Designing a minibinder against a Bacteroidota clan AA aspartic protease

The target, a clan AA aspartic protease from an unclassified Bacteroidota organism, posed a problem of mixed chemistry. Its site set hydrophobic side chains beside charged groups and exposed backbone, so a binder had to cover the greasy surface without stranding polar atoms away from water.

Target sequence, possibly one domain of the protein: MKLKSYKIPLEIIEMDGDGYHLLVKCKINKLKNCNLVIDTGASKTVFDKSAIFDFVEIIENDQELHSAGINADFMESYFCNIKNLTIVDFKINNFQSVLIDLTNINELYLKTINKKLTGLIGGDFLMEYNAVIDYKKKILKLSY

Starting binder, 72 residues: QITREEFLAAARKAFEDAGGSKNPEEVKKFLEMFESVAKKSGDPDNPDELSPEVLSALRFMLRLALVLFRRQ

The predicted pose of the binder on its target:
């Protein structure tokens, strides 16, 4: 079977004292011009509650959480469904994620590289979509 | 697999290793930045553990906080 691949522009920003940060632009439902950082050191993807709470469906039904493999009995965080996650030309319907209040992280990120951060992409996403990070061409290749 | 207290201890050590103050009040101010994110999972078998999602955010936040500290 052939996978369809997408080449997504990476913005590579040197942060003095912390190496290179890899950003992609995305749209989350109606919310445009969001930045996601690629963090290969993170096992899980998270989205900023403060940035997207009003734009996504919040999942509170225990049966829906259980169907998604989430044990609601342990959760102090919100779980959401993003109907349309668009990363340039790469589109995911019904992307489920955990919301964490990243206000403090956003304040630090704004001070260091003058960017507003909406989420962190971790290894779960990168493995799911067969990611290739090409520093030379400054692209993130995703396929599925 | 890491508790809230284990994360805070590691963050304290990272702060000190980066040339930060060992003064308890300065250390406390540094660690307070993480409190709103460092929420326990509530797992009855491991009640003090941080979820992988929370830990992902905290590790990223710690890296940024140390950058800002070095720029002082």

All structures and outcomes here came from a structural model and remain unverified predictions. Each design was made from, and compared with, the best one so far, called the reference.

1. E53L, in the binder's third helix, was predicted to be harmful. Glu53 had lain against the target's Lys44, Val46 and Val98. Leucine lost Val46, and neighbouring binder Val54 lost target Ile100. It probably covered this patch less well, and it gave up a negative charge near the lysine.

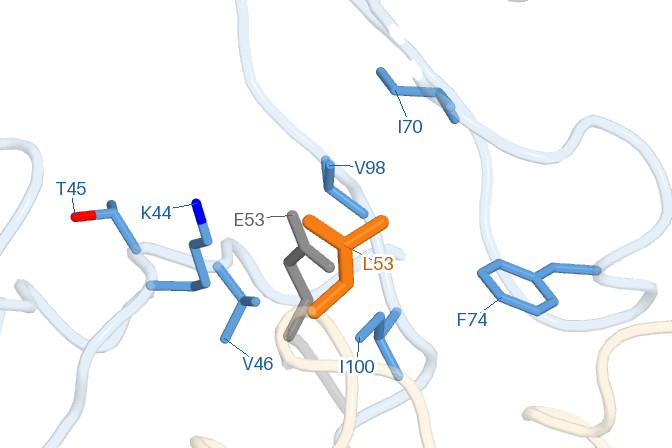
E53L near target Lys44, Val46 and Val98, with the old side chain gray, the new one orange and the target blue. Dashes in these pictures mark polar contacts in a single prediction; only those that persist from model to model count as bonds in the text.

2. With A57V and V67A, both in helix 3, predicted binding was stronger. Ala57 had only grazed the target, whereas valine settled against its Val46, Ile100 and Leu102. Ala67 traded contact with target Met15 and Asp18 for Gly17. Better filling of the hydrophobic hollow at 57 was a plausible cause, though neither mutation was tested alone. This design became the reference.

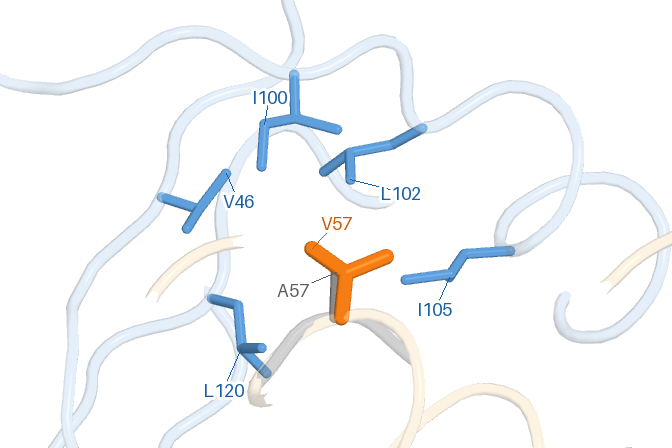
A57V among target Val46, Ile100 and Leu102.

3. The design carrying S51A and L64R scored below the reference. Binder position 51, in a loop, had no lasting hold on the target in either form. In helix 3, Arg64 kept leucine's contacts with target Leu108 and Tyr109, lost Met15, and gained His21 and a salt bridge to Asp18. The ion pair may not have repaid the cost of placing a charge in hydrophobic surroundings.

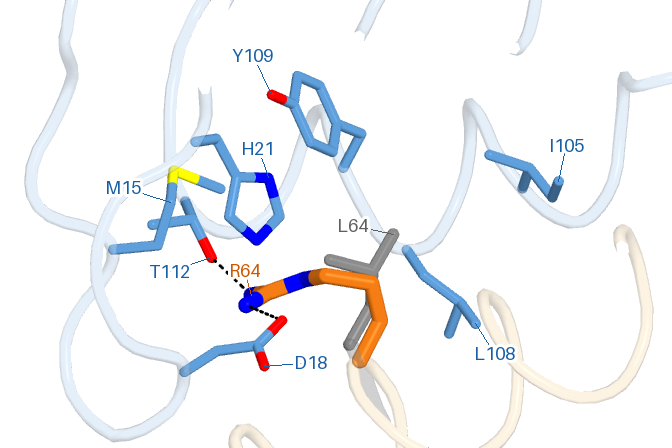
L64R with target Met15, Asp18, His21, Leu108 and Tyr109.

4. Together, L64Q and A65V were predicted to be strongly deleterious. Gln64 hydrogen-bonded to target His21 and touched Ile105, but abandoned Met15, Leu108 and Tyr109. Binder Val65, like the alanine before it, only skimmed the target. Lost hydrophobic contact at 64 was the likelier explanation.

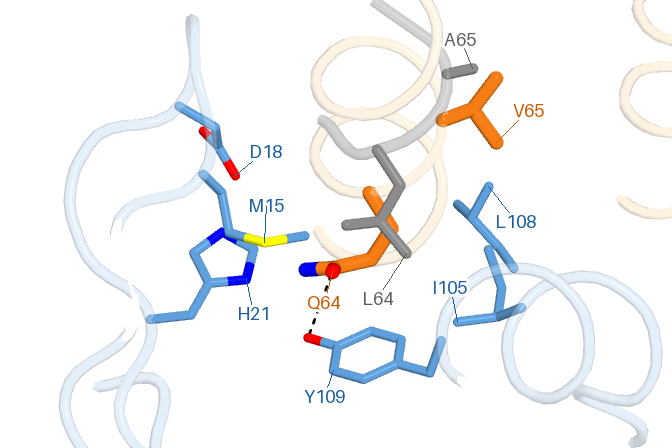
L64Q and A65V near target Met15, His21, Ile105, Leu108 and Tyr109.

5. Predicted binding weakened with D43L and V57M. Binder loop position 43 stayed clear of the target. Met57 kept target Ile100 and Leu102 and reached Ile105, but lost Val46. A long, flexible chain may have fitted the hollow less snugly than compact valine.

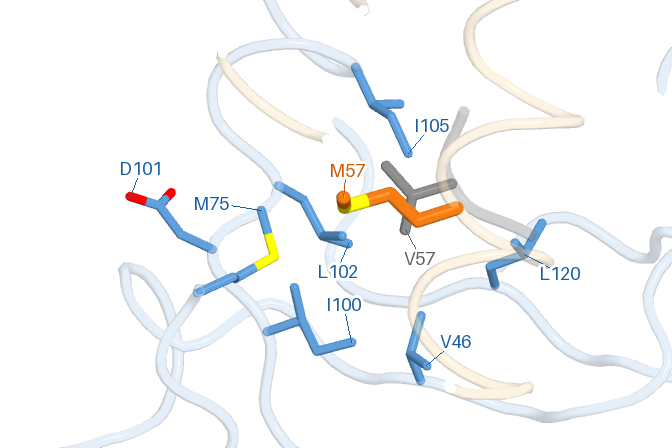
V57M with target Val46, Ile100, Leu102 and Ile105.

6. E53Y scored above the reference and replaced it. Tyrosine met the same target residues as glutamate had: Lys44, Val46 and Val98. The contacts therefore did not explain the gain, though a broad ring might cover the valines and the lysine's aliphatic stem better than either glutamate or leucine.

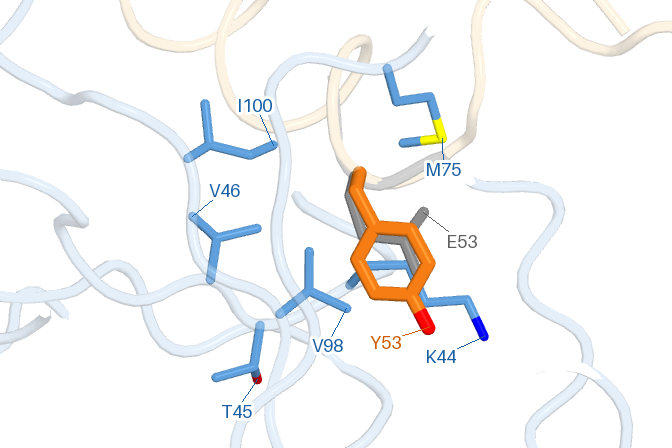
E53Y beside target Lys44, Val46 and Val98.

7. F60K, midway along helix 3, made predicted binding much weaker. Phe60 had occupied a pocket formed by target His21, Val37, Ile105, Tyr109, Leu117 and Leu120. Lysine retained only Leu120 and lay toward Asp39 and Ala42. The binder also moved on the target, pulling its Tyr53 off Val46 and Val98, which suggested that the aromatic ring had anchored the whole helix.

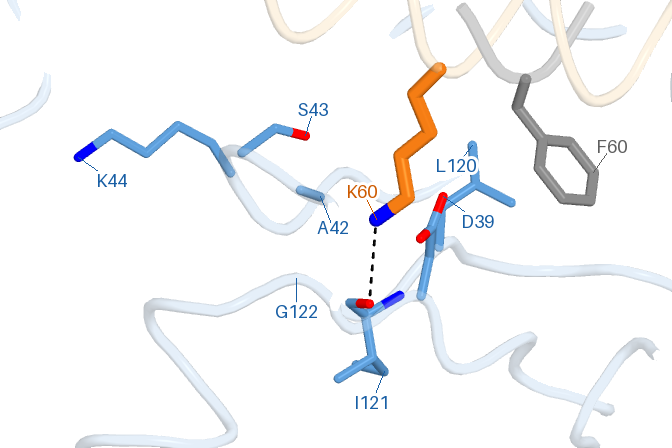
F60K near target Asp39, Ala42 and Leu120.

8. A67L was predicted to be neutral, and the reference kept alanine. Leucine added target Met15, Asp18 and Thr112 to the existing Gly17 contact, but binder Leu64 lost Met15. Extra bulk toward this end of helix 3 seemed partly to take over a neighbour's role.

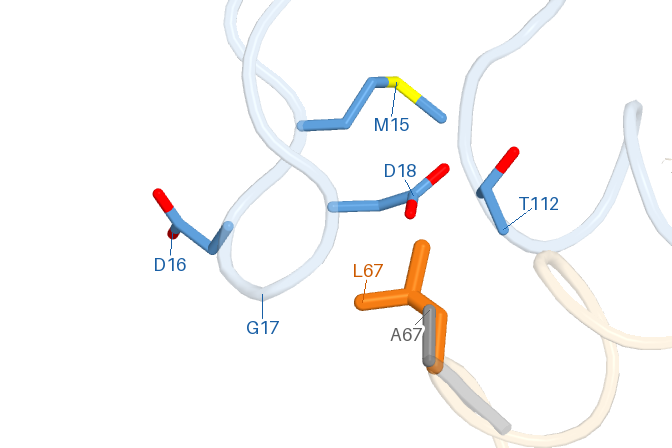
A67L with target Met15, Gly17, Asp18 and Thr112.

9. Combining K40Y with V57M gave a design that scored far below the reference. In helix 2, Tyr40 rested on target Met75 and Glu76, which lysine had only brushed, and binder Lys39 gained a salt bridge to Glu76. Met57 exchanged target Ile100 for Leu120, while binder Leu68 lost target Leu108. Methionine again appeared in a weaker design, but its share of the loss could not be separated.

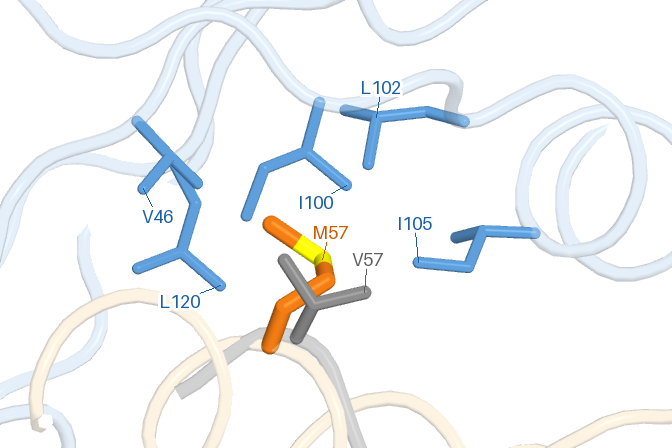
V57M among target Val46, Ile100, Leu102, Ile105 and Leu120.

10. Y53E with L64P was predicted to be deleterious. Glu53 kept tyrosine's target partners but undid the earlier improvement. Pro64 touched target Met15 and Asp18 while losing Leu108 and Tyr109, and binder Arg63 lost its salt bridge to target Asp39. Proline lacks the amide hydrogen that a helix needs, so both mutations may have contributed.

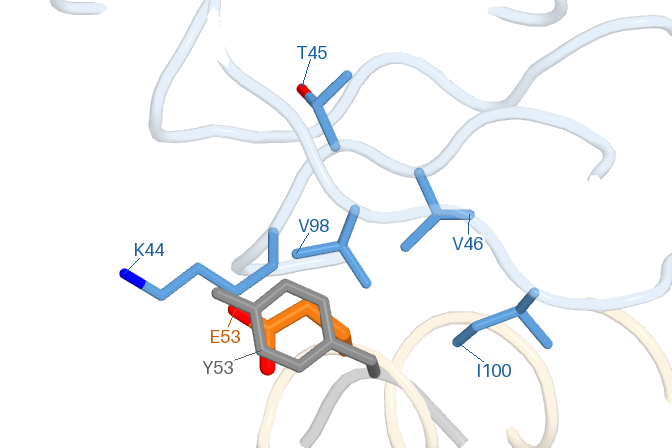
Y53E beside target Lys44, Val46 and Val98.

11. Predicted binding was far weaker with V57F and R63Q, both in helix 3. Phe57 kept target Ile100, Leu102 and Ile105 but lost Val46, perhaps being too large to sit as valine had. Gln63 forfeited arginine's salt bridges to target Asp18 and Asp39, leaving only a faint touch on Asp18. Either change could have caused the drop.

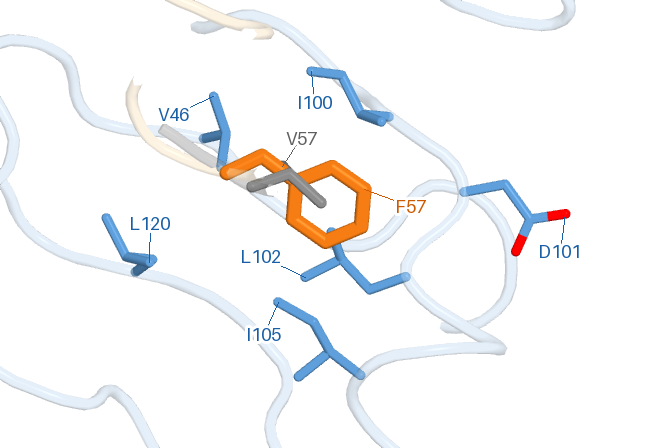
V57F with target Val46, Ile100, Leu102 and Ile105.

12. The helix 3 pair S56R and R59K was predicted to be very harmful. Ser56 had hydrogen-bonded to the backbone of target Lys44; arginine bonded to that of Gly41 instead, while still touching Ala42. Lys59 lost even the light contact that Arg59 had made with target Gly41. A long side chain at 56 may have crowded this target loop.

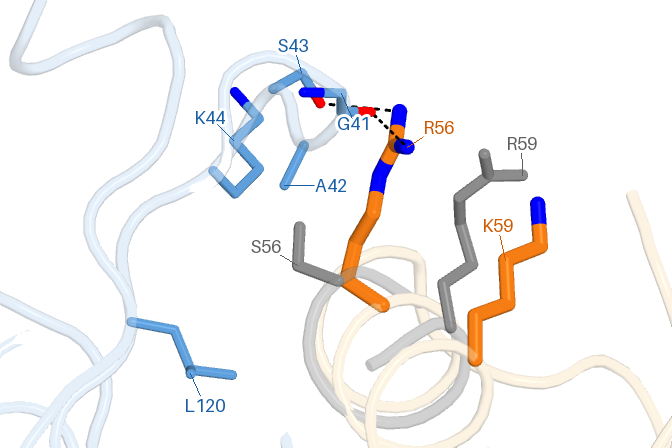
S56R and R59K near target Gly41, Ala42 and Lys44.

13. S41N and L68D were jointly predicted to be beneficial, and both entered the reference. In helix 2, where serine had made no stable contact, Asn41 touched target Ile100 and hydrogen-bonded to the backbone of Ser77. Late in helix 3, Asp68 kept target Leu108, lost Thr112 and formed a salt bridge with Lys111. Binder Arg71 also gained a hydrogen bond to the backbone of target Asp16. Polar pairing at the edges of the site probably helped, though the credit could not be divided.

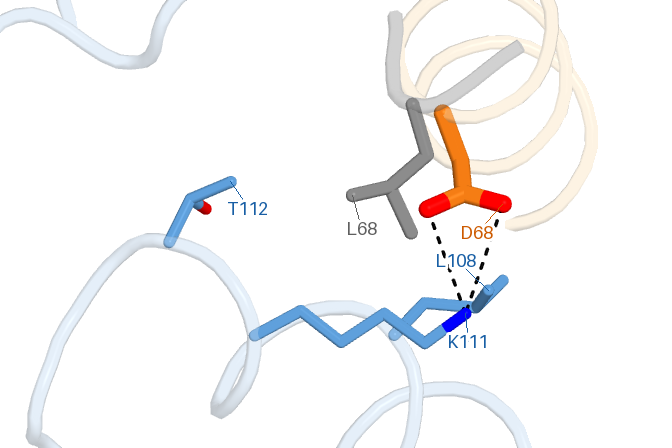
L68D with target Leu108, Lys111 and Thr112.

14. On its own, S56K scored far below the reference. Lysine preserved serine's hydrogen bond to the backbone of target Lys44, and added a salt bridge to Asp39 and contacts with Ala42 and Leu120. These gains did not account for the result. As with arginine, crowding or the cost of burying a charge may have outweighed them.

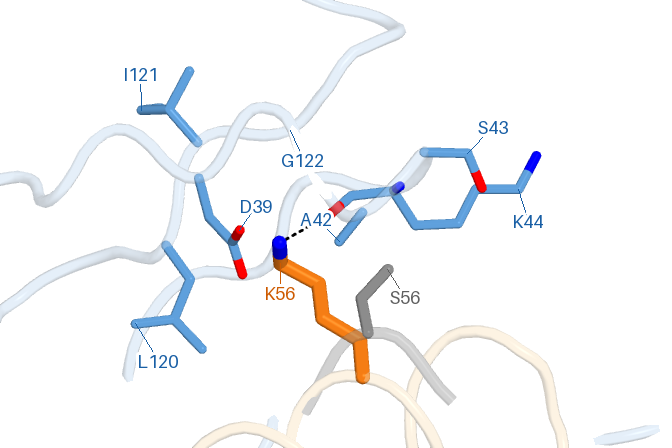
S56K among target Asp39, Ala42, Lys44 and Leu120.

15. K40F and P44S weakened predicted binding. Binder Lys40 had by then formed a backbone-to-backbone hydrogen bond with target Glu76, a residue that Phe40 scarcely reached. In the binder's following loop, Pro44 had leaned on target Phe74, whereas serine merely grazed Asp73. Binder Asn41 also lost target Ile100, so this flank appeared to have loosened.

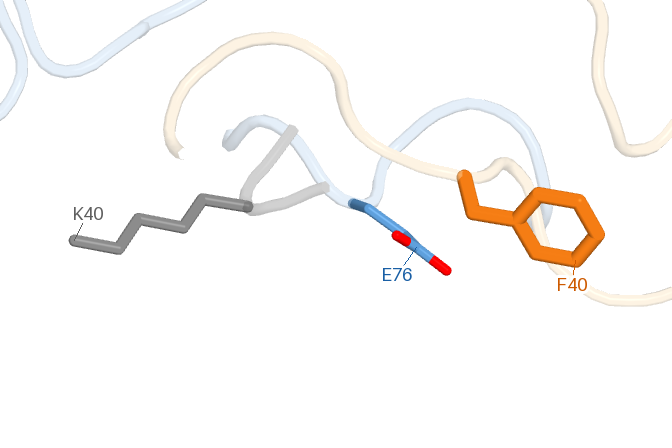
K40F beside target Glu76, with the old binder laid onto the new pose.

16. The combination of R59F and R71E was predicted to be harmful. Arg59 and Arg71, both in helix 3, had hydrogen-bonded to the backbone of target Gly41 and Asp16, respectively. Phe59 found no steady partner, and Glu71 lost target Thr112 and placed a negative charge near Asp16. Missing hydrogen bonds and charge repulsion were both plausible causes.

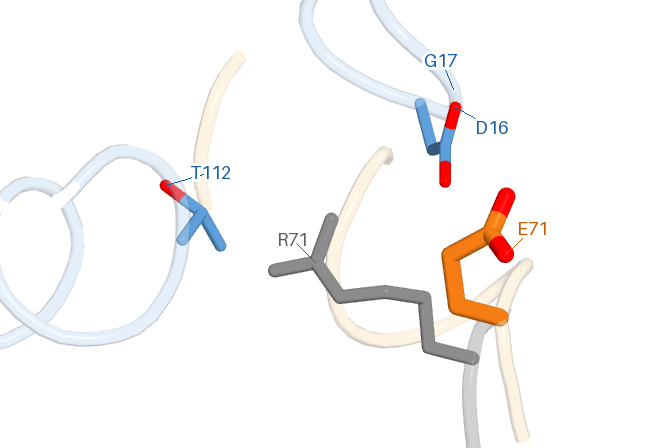
R71E near target Asp16, Gly17 and Thr112.

17. K39D, in helix 2, was predicted to be harmless but no improvement, and was not kept. Aspartate lost the lysine's contact with target Phe74, which binder Ser51 picked up. That peripheral contact seemed replaceable.

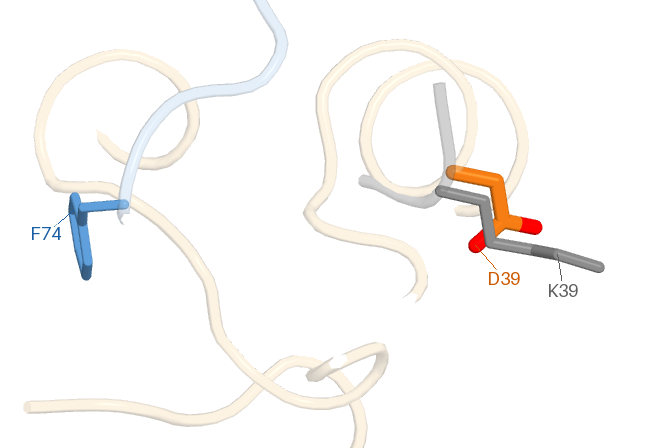
K39D near target Phe74.

Design 13 was the best overall, carrying S41N, E53Y, A57V, V67A and L68D. It scored far above the starting binder, with a confidently modelled interface.

Final sequence: QITREEFLAAARKAFEDAGGSKNPEEVKKFLEMFESVAKKNGDPDNPDELSPYVLSVLRFMLRLALADFRRQ

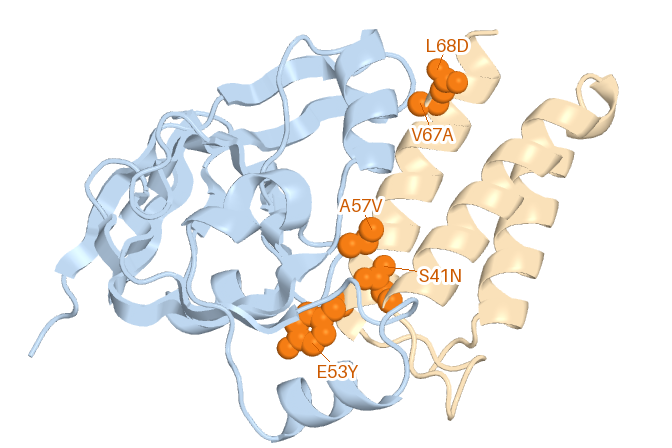
The final complex, with the target pale blue, the binder pale orange and side chains that differ from the start as orange spheres.

Across these designs, the predictions favored a hydrophobic face on binder helix 3 with polar partners around it. The clearest anchor was Phe60, in the target pocket that included Val37, Tyr109 and Leu120. Tyrosine suited binder position 53, over target Lys44, Val46 and Val98. Position 56 favored small serine, bonded to the target backbone. With less certainty, since they changed only alongside other mutations, 57 favored compact valine and 64 favored leucine against target Met15, Leu108 and Tyr109.

The favored polar arrangement, also inferred from paired mutations, placed binder Arg63 by target Asp18 and Asp39, and binder Asp68 by target Lys111. Binder Asn41, Arg59 and Arg71 bonded to target backbone, while binder Lys40 and Pro44 held the loop bearing target Phe74 and Glu76. Binder positions 39 and 67 tolerated the changes tried.

The predictions argued against lysine at binder position 60, long basic residues at 56 and leucine at 53. More tentatively, they disfavored larger side chains at 57, polar residues or proline at 64, aromatics at 40 and an acid at 71. Added contacts, even salt bridges, did not by themselves ensure stronger predicted binding.